# Building a Helical Binder Against a Tox-URI2 Domain Protein

The target is a Tox-URI2 domain-containing protein from Bacteroidota, and the binder is a small helical protein of 78 residues.

Target sequence: MPHNNSNQSTKPNHLYEIIDKESEDTYKYGISCDPVGEDGLSDRMRDQINFLNRLFEWVRFFGRILIFDIPGKKEARRLEKEHIKEYEKLHGRKPKGNIRY

Starting binder: DDDDDDDDDDSSSRRSRREFDFYFEKFKSVKKGYSGGSKEGLKAKLEFIEKLIEEFDDSDDMYNDLKVAYEEALKKLQ

Backbone model:
């Protein structure tokens, strides 16, 4: 099905980061088309943050949205890759939570 | 990659995170020593992660997070 059957493919995406407060560093970048709640997070962000805070320890990770209302998943992935590449240029490595661009 | 089709974009990752939650809650008594940086706590954390890694495919998004946490705990132990 093309993009014209568009309820899902035209949903706005957001680009977010999850931050590790212990190192004060970006742990990972991500994208989602889940609705953003009143707490400023989407369900995908909450799931990942909750998981990381259990896996590592305590309230160590939090997330924020960097870019709202990105038109479509393809553009959101392009912006995500741009952020990962810029991080790598500045730090000499990808964020620990991003294996690939 | 099926980036042009997002029907099932992250369903396996959500399933894996829910499985983690299930196992984490099941082993709550072990998790009392899970954090805090003691050698006993770090060893418990390593053992728990080792068991979880066996449950997940290395193509799973969560697999990388498990590896990072494992290596961090191992470094603190030594």
């Amino acid at each position: 099905m093309p993009h014209n059957n568009s309820n899902q493919s035209t949903k706005p995406n957001h680009l977010y980061e999850i931050i590790d407060k212990e190192s004060e560093d970006t742990y990972k970048y991500g994208i989602s088309c889940d609705p953003v709640g009143e707490d400023g997070l989407s369900d995908r962000m909450r799931d990942q943050i909750n998981f990381l805070n259990r896996l590592f320890e305590w309230v160590r990770f939090f997330g924020r949205i960097l870019i709202f209302d990105i038109p479509g998943k393809k553009e959101a992935r392009r912006l995500e890759k741009e952020h990962i590449k810029e991080y790598e240029k500045l730090h000499g490595r990808k964020p620990k939570g991003n294996i690939r661009y | 990659d099926d980036d042009d089709d997002d029907d099932d974009d992250d369903s396996s990752s959500r399933r894996s995170r829910r499985e983690f939650d299930f196992y984490f809650e099941k082993f709550k008594s072990v998790k009392k020593g899970y954090s805090g940086g003691s050698k006993e706590g770090l060893k418990a954390k390593l053992e728990f992660i080792e068991k979880l890694i066996e449950e997940f495919d290395d193509s799973d998004d969560m697999y990388n997070d498990l590896k990072v946490a494992y290596e961090e705990a191992l470094k603190k132990l030594q």

Every structure and every verdict on binding below is computed from modelled interfaces, not measured at the bench, so whether any of these designs really binds is unknown.

## Helix 2 along R54 and L55

The first mutant carries D3W/R17K/N64I, and its predicted affinity is lower than that of the starting design, the first parent. D3, in helix 1, has no steady target contact, and neither does the tryptophan. In helix 2, R17 lies against target D47, a contact the shorter lysine gives up. In helix 4, N64 hydrogen-bonds through its side chain to the backbone of target K96 and touches I99. Isoleucine cannot make that bond and rests on G97 and I99 instead. The binder also shifts, and D21 loses its salt bridge with target R54. Lost polar contacts probably contribute, but the three mutations cannot be separated. The parent stays.

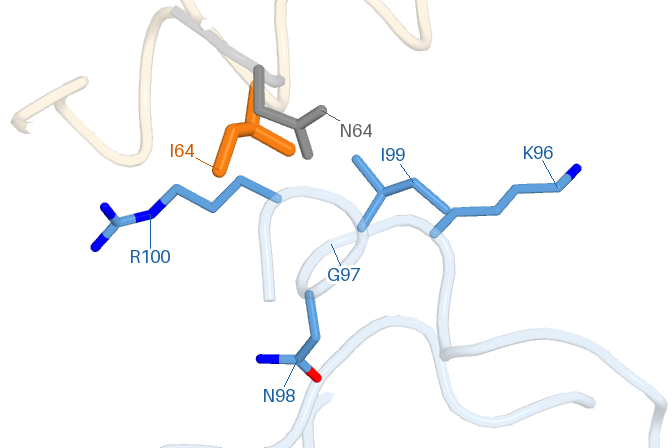
Binder mutation N64I beside target K96, G97 and I99, with the old side chain in gray, the new one in orange and the target's residues in blue. The close-ups each come from a single predicted structure, whose polar contacts are dashed; some don't hold up in repeat predictions, and the text doesn't count them.

F24Y/S35E comes next, and it too is inferior to the parent by the score. F24 sits in helix 2 against target R54. Tyrosine keeps that contact and adds one with L55, while residue 35, in a loop, touches nothing steadily as serine or as glutamate. The damage shows up nearby: as the pose shifts, F20 lets go of R54 and L55, and D21 again loses its salt bridge with R54. A new salt bridge from K31 to target E57 does not make up for this in the prediction. One reading is that the added hydroxyl fits poorly in this packed spot. The parent is unchanged.

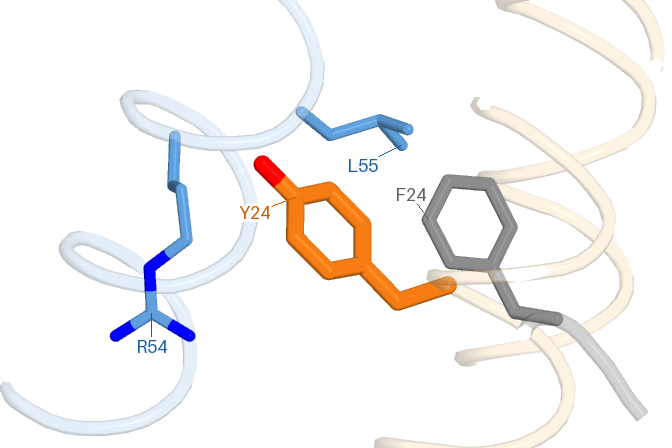
Binder mutation F24Y near target R54 and L55, with the old binder laid onto the new pose.

The mutant F24W/E25D/A69I underperforms badly in silico. W24 still packs on target R54 and reaches E57 as well. E25 is only marginally near R54, and so is the aspartate. A69, in helix 4, lies against target L55 and F56, and isoleucine touches the same pair. Yet the pose moves, K45 loses its side-chain hydrogen bond to the backbone of F56, and V68 comes away from F56. The larger side chains may push the helices out of register, though nothing here shows which one matters most. The parent is kept.

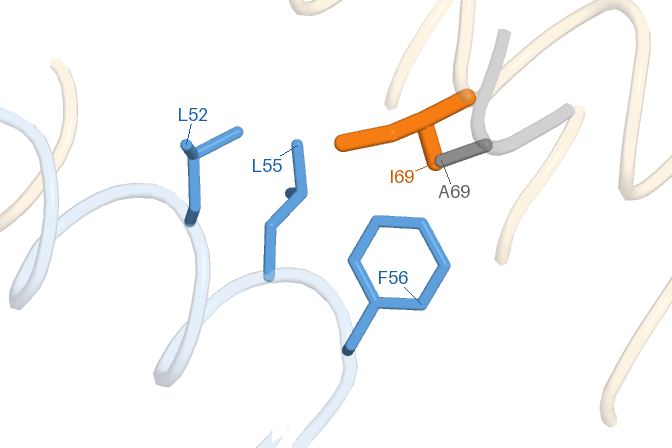
Binder mutation A69I facing target L52, L55 and F56.

## The acidic start and the core of helix 4

With D6E/R14H/L66E, predicted binding is severely impaired. The model no longer settles on a trustworthy arrangement, so the mutant's contacts cannot be read. In the parent, D6 only grazes target Q8 and K73, and R14 touches nothing steadily. L66 is different: it sits in helix 4 against target L55, a greasy contact. A charged glutamate is a poor match for leucine, which makes L66E the likeliest source of trouble, although it was not tested alone. None of the three is carried forward.

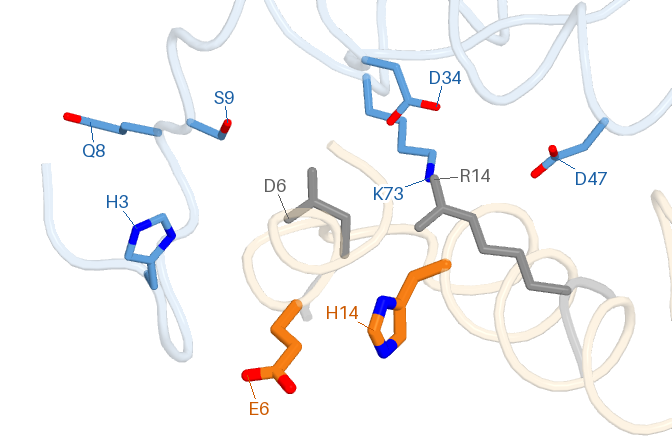
Binder mutations D6E and R14H near target Q8, D47 and K73.

D21E/D65F is also predicted to be strongly damaging, again without a reliable pose. D21 forms a salt bridge with target R54, and glutamate keeps the negative charge. D65, in helix 4, does more: it hydrogen-bonds to target Y27, forms a salt bridge with K28 and packs against Y27, F51 and L52. Phenylalanine could still pack, but it has no charge to offer K28. That loss is a plausible reason for the result, with the caveat that D21E changed at the same time. The parent remains in place.

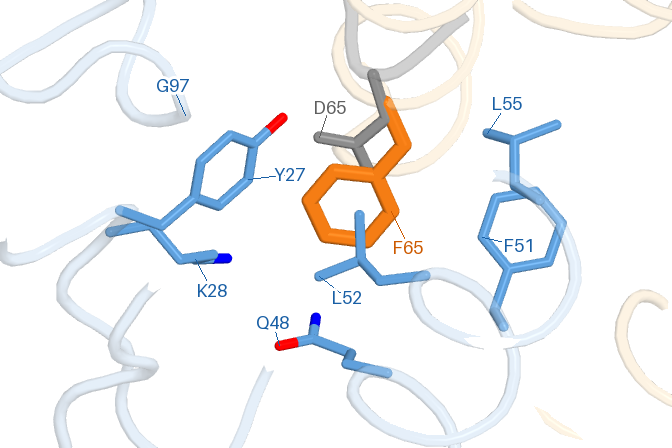
Binder mutation D65F among target Y27, K28, F51 and L52.

## Helix 4 against L55 and F56

F20I/S35M/L66Y is predicted to impair binding. F20 spans target F51, R54 and L55 from helix 2, whereas isoleucine holds only F51. In helix 4, Y66 trades the parent leucine's contact with L55 for one with F51. M35 is as idle as the serine before it. F24 picks up F51 and L55 as the pose shifts, but K45 loses its hydrogen bond to the backbone of F56. The simplest inference is that isoleucine is too small to cover what phenylalanine covers, with L66Y possibly adding to the cost. The parent does not change.

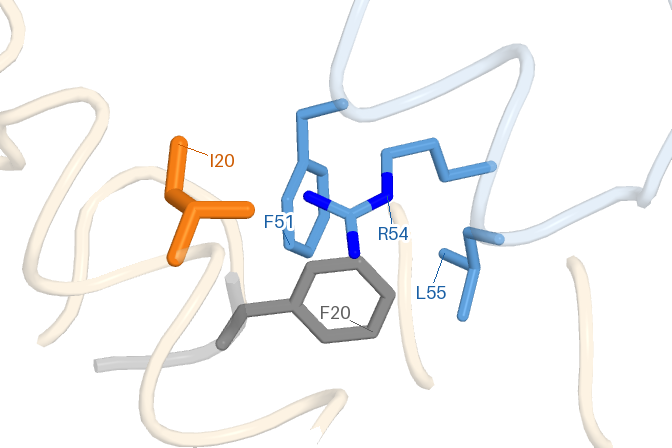
Binder mutation F20I against target F51, R54 and L55.

Y34L/A69L gives a mutant with lower predicted affinity. L34, in a loop, comes marginally near target E57, where the tyrosine had no steady contact. L69 packs on the same L55 and F56 as the alanine did. Around it, D61 gains a salt bridge with target R44 and a hydrogen bond to Q48, but F20 loses R54, I49 loses L55 and K45 loses its bond to the F56 backbone. A bulkier residue 69 may be crowding its neighbors, since its own contacts look intact. The parent carries on.

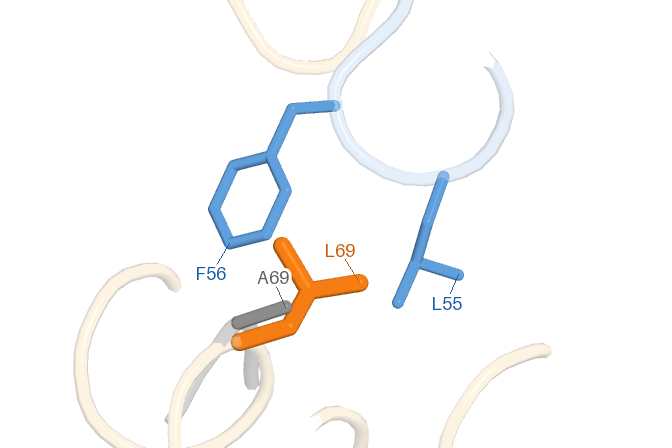
Binder mutation A69L beside target L55 and F56.

In K45W/V68M/A69F, three positions change together, and the mutant is outperformed by the parent in silico. K45 gives up its side-chain hydrogen bond to the F56 backbone, and the tryptophan merely brushes L55. M68 keeps the valine's contact with target F56 and adds Y27, while F69 still packs on L55 and F56. Elsewhere, I49 leaves L55 and K76 loses its salt bridge with E57. Replacing a charged, hydrogen-bonding lysine with a large, mostly apolar ring is one likely cost, and added bulk at residue 69 could be another. No mutation is kept.

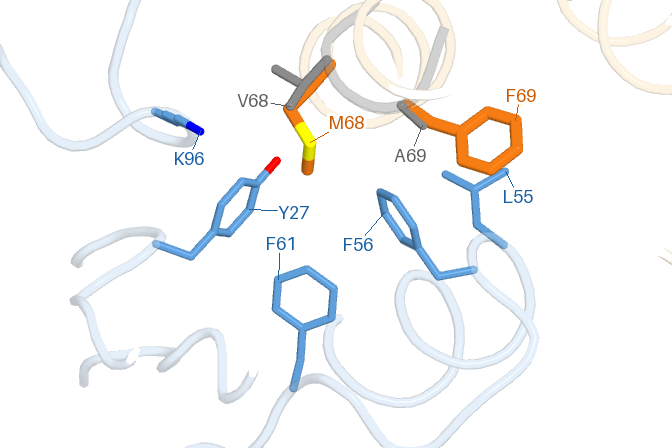
Binder mutations A69F and V68M around target Y27, L55 and F56.

## The K96–I99 stretch and the charged end of helix 4

N64S/E72R/K76Q is far inferior by the score, and its modelled pose is not dependable. In the parent, E72 forms a salt bridge with target R60 and packs on F56, despite lying close to the like-charged E22 and E57. K76, farther along helix 4, pairs with E57. The mutant puts a positive arginine where R60 had a negative partner, and a neutral glutamine where E57 had a positive one. Those charge changes are a reasonable explanation, but N64S, at the residue that bonds to the K96 backbone, cannot be excluded. The parent holds.

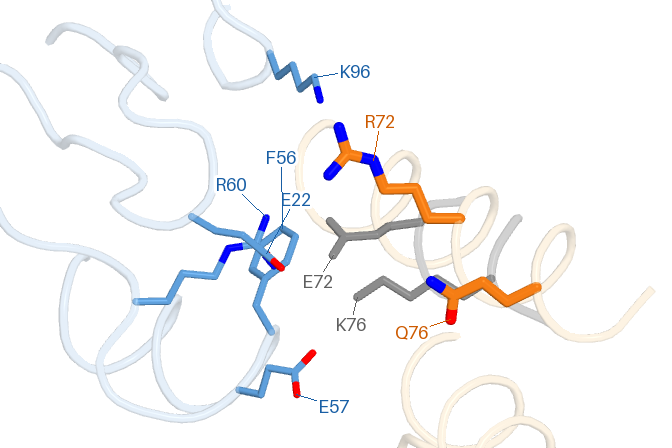
Binder mutations E72R and K76Q near target E22, F56, E57 and R60, with the mutant laid onto the earlier design's pose.

D6E/D9E/N64A outperforms the parent in silico. E6 now packs on target K73, and E9 comes marginally near R77. A64 gives up the asparagine's hydrogen bond to the K96 backbone but rests on G97 and I99. Around E57 the contacts are reshuffled: K31 gains a salt bridge and K45 packs there, while K76 loses its own salt bridge. The listed contacts do not fully explain the gain, because a hydrogen bond is lost and N64I touched the same two residues in a weaker mutant. All three mutations are carried forward in the new parent.

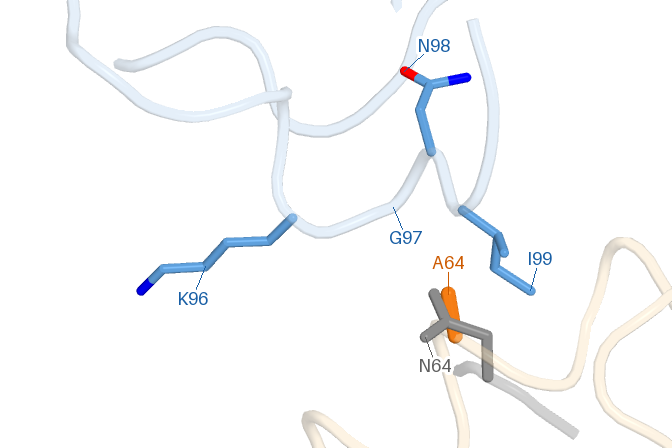
Binder mutation N64A beside target K96, G97 and I99.

## The acidic partners D21 and D65

On this parent, D21K/K31R lowers predicted affinity. D21 had a salt bridge with target R54, and the lysine has no steady contact at all. R31 hovers near E57 without the salt bridge that K31 made. F20 also loses its packing on R54. A positive lysine is a poor partner for a positive arginine, so D21K offers the clearer explanation, though the weakened contact at residue 31 may contribute. The parent stays.

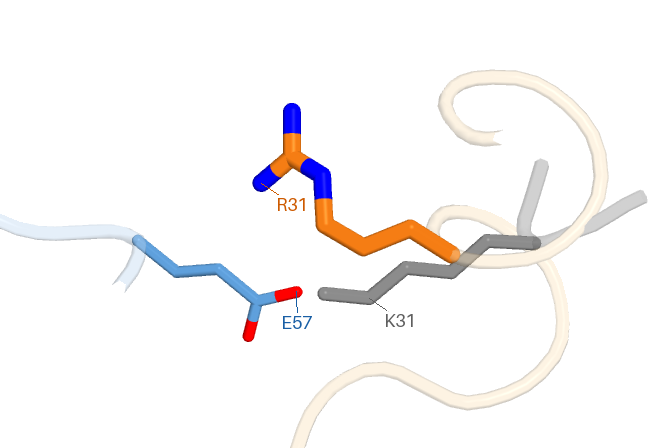
Binder mutation K31R near target E57.

D10E/D21K/D65L is predicted to be heavily damaging, and no arrangement can be trusted. D10 has no steady contact in this parent. D21K again removes the negative partner of target R54, and D65L removes the charge facing K28 along with the hydrogen bond to Y27. Leucine can pack but cannot replace either polar contact, a likely part of the problem. Nothing is retained.

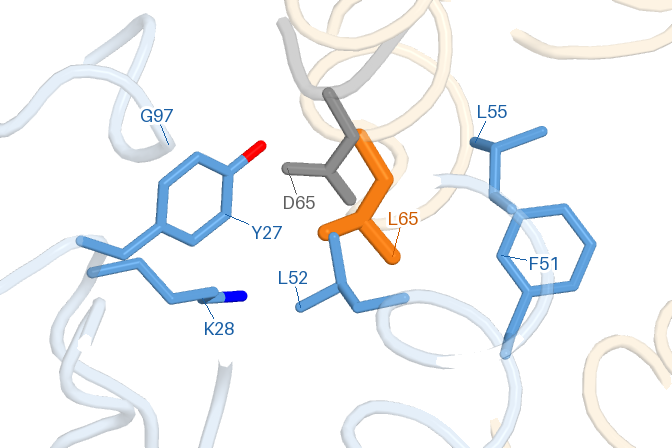
Binder mutation D65L among target Y27, K28, F51 and L52.

D21K/D65L repeats that pair without D10E. Predicted binding again drops sharply, with no dependable pose. The glutamate at residue 10 is therefore not needed for the collapse. Losing two acidic side chains that face basic target residues remains the natural inference, but the share of each stays unresolved. The parent is the same as before.

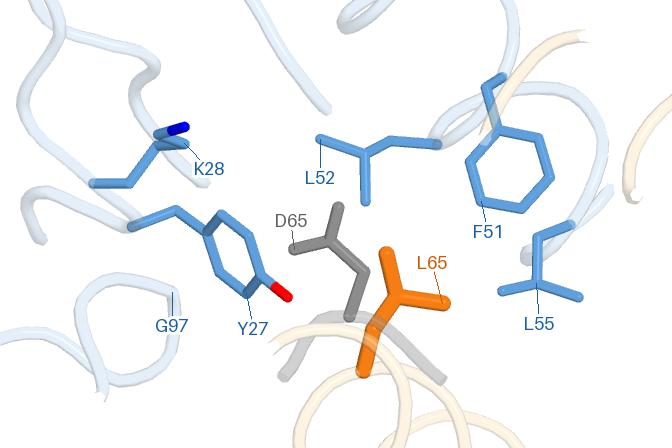
Binder mutation D65L, without D10E, facing target Y27, K28, F51 and L52.

## Helix 2 beside E57

F27Y/K31R is predicted to be advantageous. F27 packs on target E57, and tyrosine keeps that contact while adding a hydrogen bond to it. R31 preserves the salt bridge that K31 makes with E57. F48 also gains L55, and the backbone of D58 bonds to R100, although D61 loses a backbone hydrogen bond to K28. The hydroxyl of Y27 gives acidic E57 a polar partner that phenylalanine lacked, which probably helps, though K31R came with it. Both mutations enter the parent.

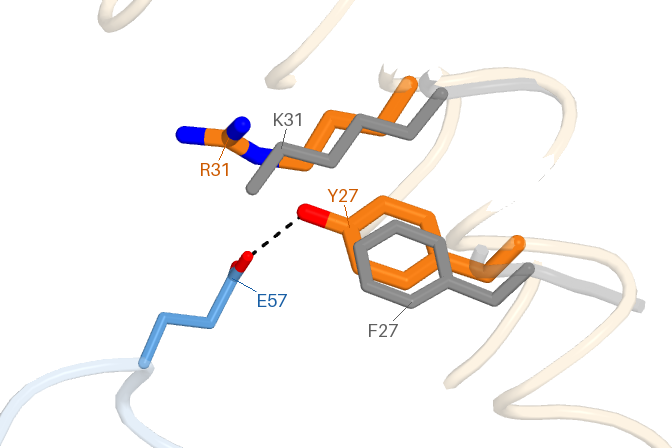
Binder mutations F27Y and K31R beside target E57.

With D21K/F24L/E25D the mutant ranks below its parent in predicted affinity. K21 loses the salt bridge with target R54. L24 still packs on R54, but D25 makes no steady contact, where E25 was at least marginally close. F20 drops L55, and R17 drifts near the like-charged R44. The missing negative charge at residue 21 is the plainest explanation, with the other two mutations unseparated from it. The parent is left alone.

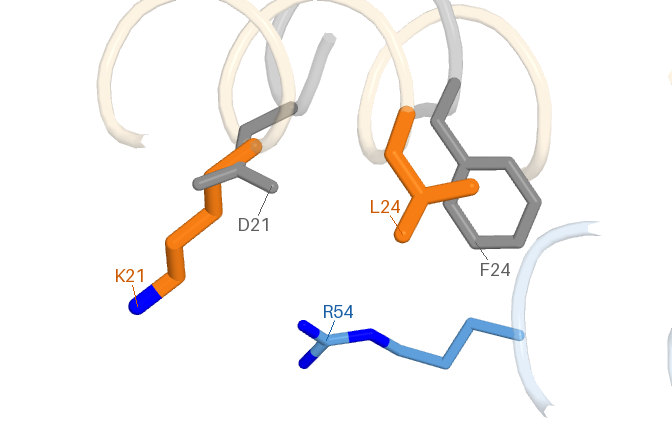
Binder mutations F24L and D21K near target R54.

## Reaching R44 and Y101

S13D/K28L/K67F is predicted to improve binding. S13 had no steady contact, and aspartate forms a salt bridge with target R44. K67, in helix 4, was equally idle, and phenylalanine packs on target Y101, where Y63 now joins it. L28 touches nothing steadily, just like the lysine it replaces. R17 and F48 lose their contacts with F51 and L55, but F56 gains F51. A new charge pair and a new aromatic contact both suit their surroundings and may share the credit. All three mutations are carried forward.

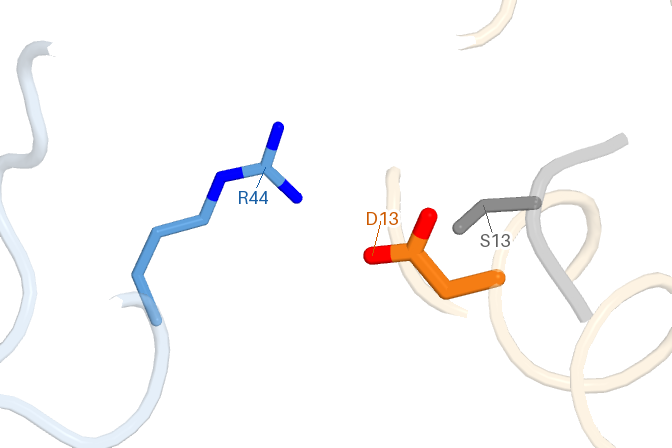
Binder mutation S13D facing target R44.

## R54 and R60 under further changes

D10E/F24L/A44K performs far worse than the parent by prediction. Residues 10 and 44 have no steady target contact before or after, and L24 packs on target R54 as F24 does. The only listed loss is F56 coming off target F51. That is too little to account for so large a drop, so the cause remains open. The parent is retained.

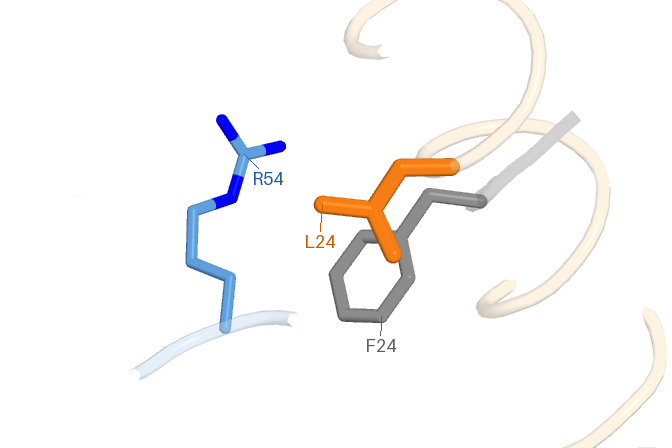
Binder mutation F24L against target R54.

F24L/E25D/E72L brings another large fall in predicted affinity. This time L24 loses R54, and residue 25 makes no steady contact in either form. L72 still packs on target F56, but the salt bridge between E72 and R60 is gone. Y63, A64 and F67 all come away from Y101 as well. An uncharged leucine cannot pair with R60, which likely hurts, even though it also removes the like charge near E22. F24L may share the blame. The parent stands.

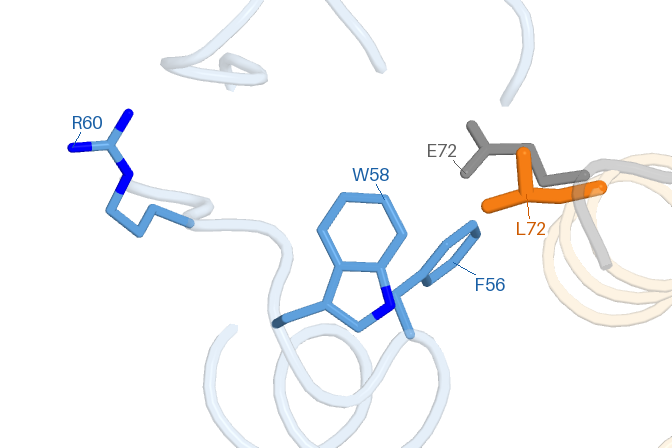
Binder mutation E72L near target F56 and R60.

D21K/F24L/E25D returns, now on the newer parent, and is predicted to be severely damaging. K21 sits near the like-charged R54. D25 does form a salt bridge with R54, R31 gains one with E57, and L24 keeps its packing on R54. Those gains evidently do not compensate in the model, and placing a positive charge beside R54 is the likeliest cost. The parent is unchanged, which makes it the overall best.

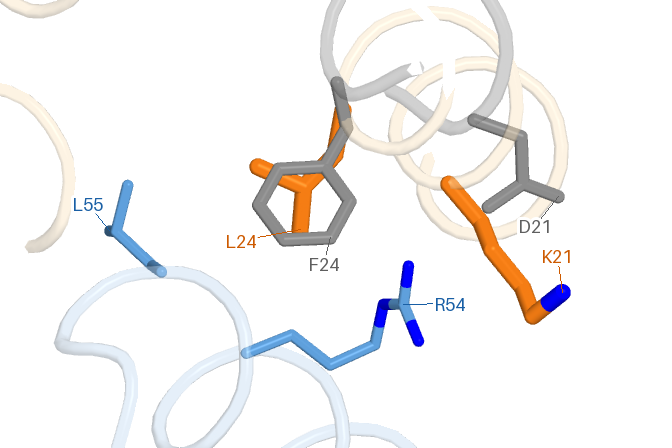
Binder mutations F24L and D21K near target R54 and L55.

## What this target wants from a binder

The best design is the parent formed by S13D/K28L/K67F on top of the earlier gains. It differs from the start by D6E, D9E, S13D, F27Y, K28L, K31R, N64A and K67F, and its predicted affinity is far higher.

Final binder: DDDDDEDDEDSSDRRSRREFDFYFEKYLSVRKGYSGGSKEGLKAKLEFIEKLIEEFDDSDDMYADLFVAYEEALKKLQ

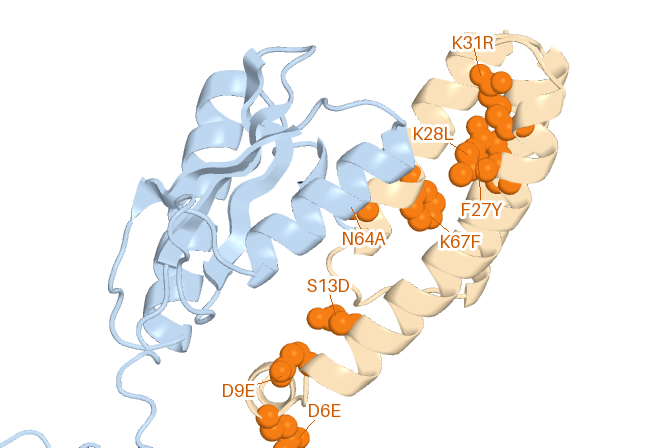
The whole final complex, with the target in pale blue, the binder in pale orange and the side chains that differ from the start as orange spheres.

The predictions favor a binder that meets this target's basic residues with acids. D13 and D61 pair with target R44, D21 with R54, D65 with K28 and E72 with R60. Lysine at residue 21 appears only in weaker mutants, as do uncharged side chains at residue 65 and arginine or leucine at residue 72. All of these came with other mutations, so the pattern is suggestive rather than isolated.

Between the charges, the target offers a greasy strip of F51, L55 and F56. The predictions favor keeping F20 and L66 there, with small A69 beside them. Isoleucine at 20, tyrosine or glutamate at 66, and isoleucine, leucine or phenylalanine at 69 all belong to mutants that fell behind. F24, against R54, also seems best left alone: tyrosine, tryptophan and leucine each appear only in losing combinations, although the contacts do not always show why.

Acidic E57 calls for the opposite treatment, a basic or hydrogen-bonding partner. In the final model Y27 and K45 fill that role. Near G97 and Y101, a small A64 and an aromatic F67 accompany predicted gains, while isoleucine or serine at residue 64 was found only in weaker mutants.

The main things to avoid are a positive charge beside R54 or R60, the loss of the acid facing K28, and extra bulk where helix 4 already fits closely. A mutation that keeps its own contact can still come with losses elsewhere, so the whole interface deserves a look after each change.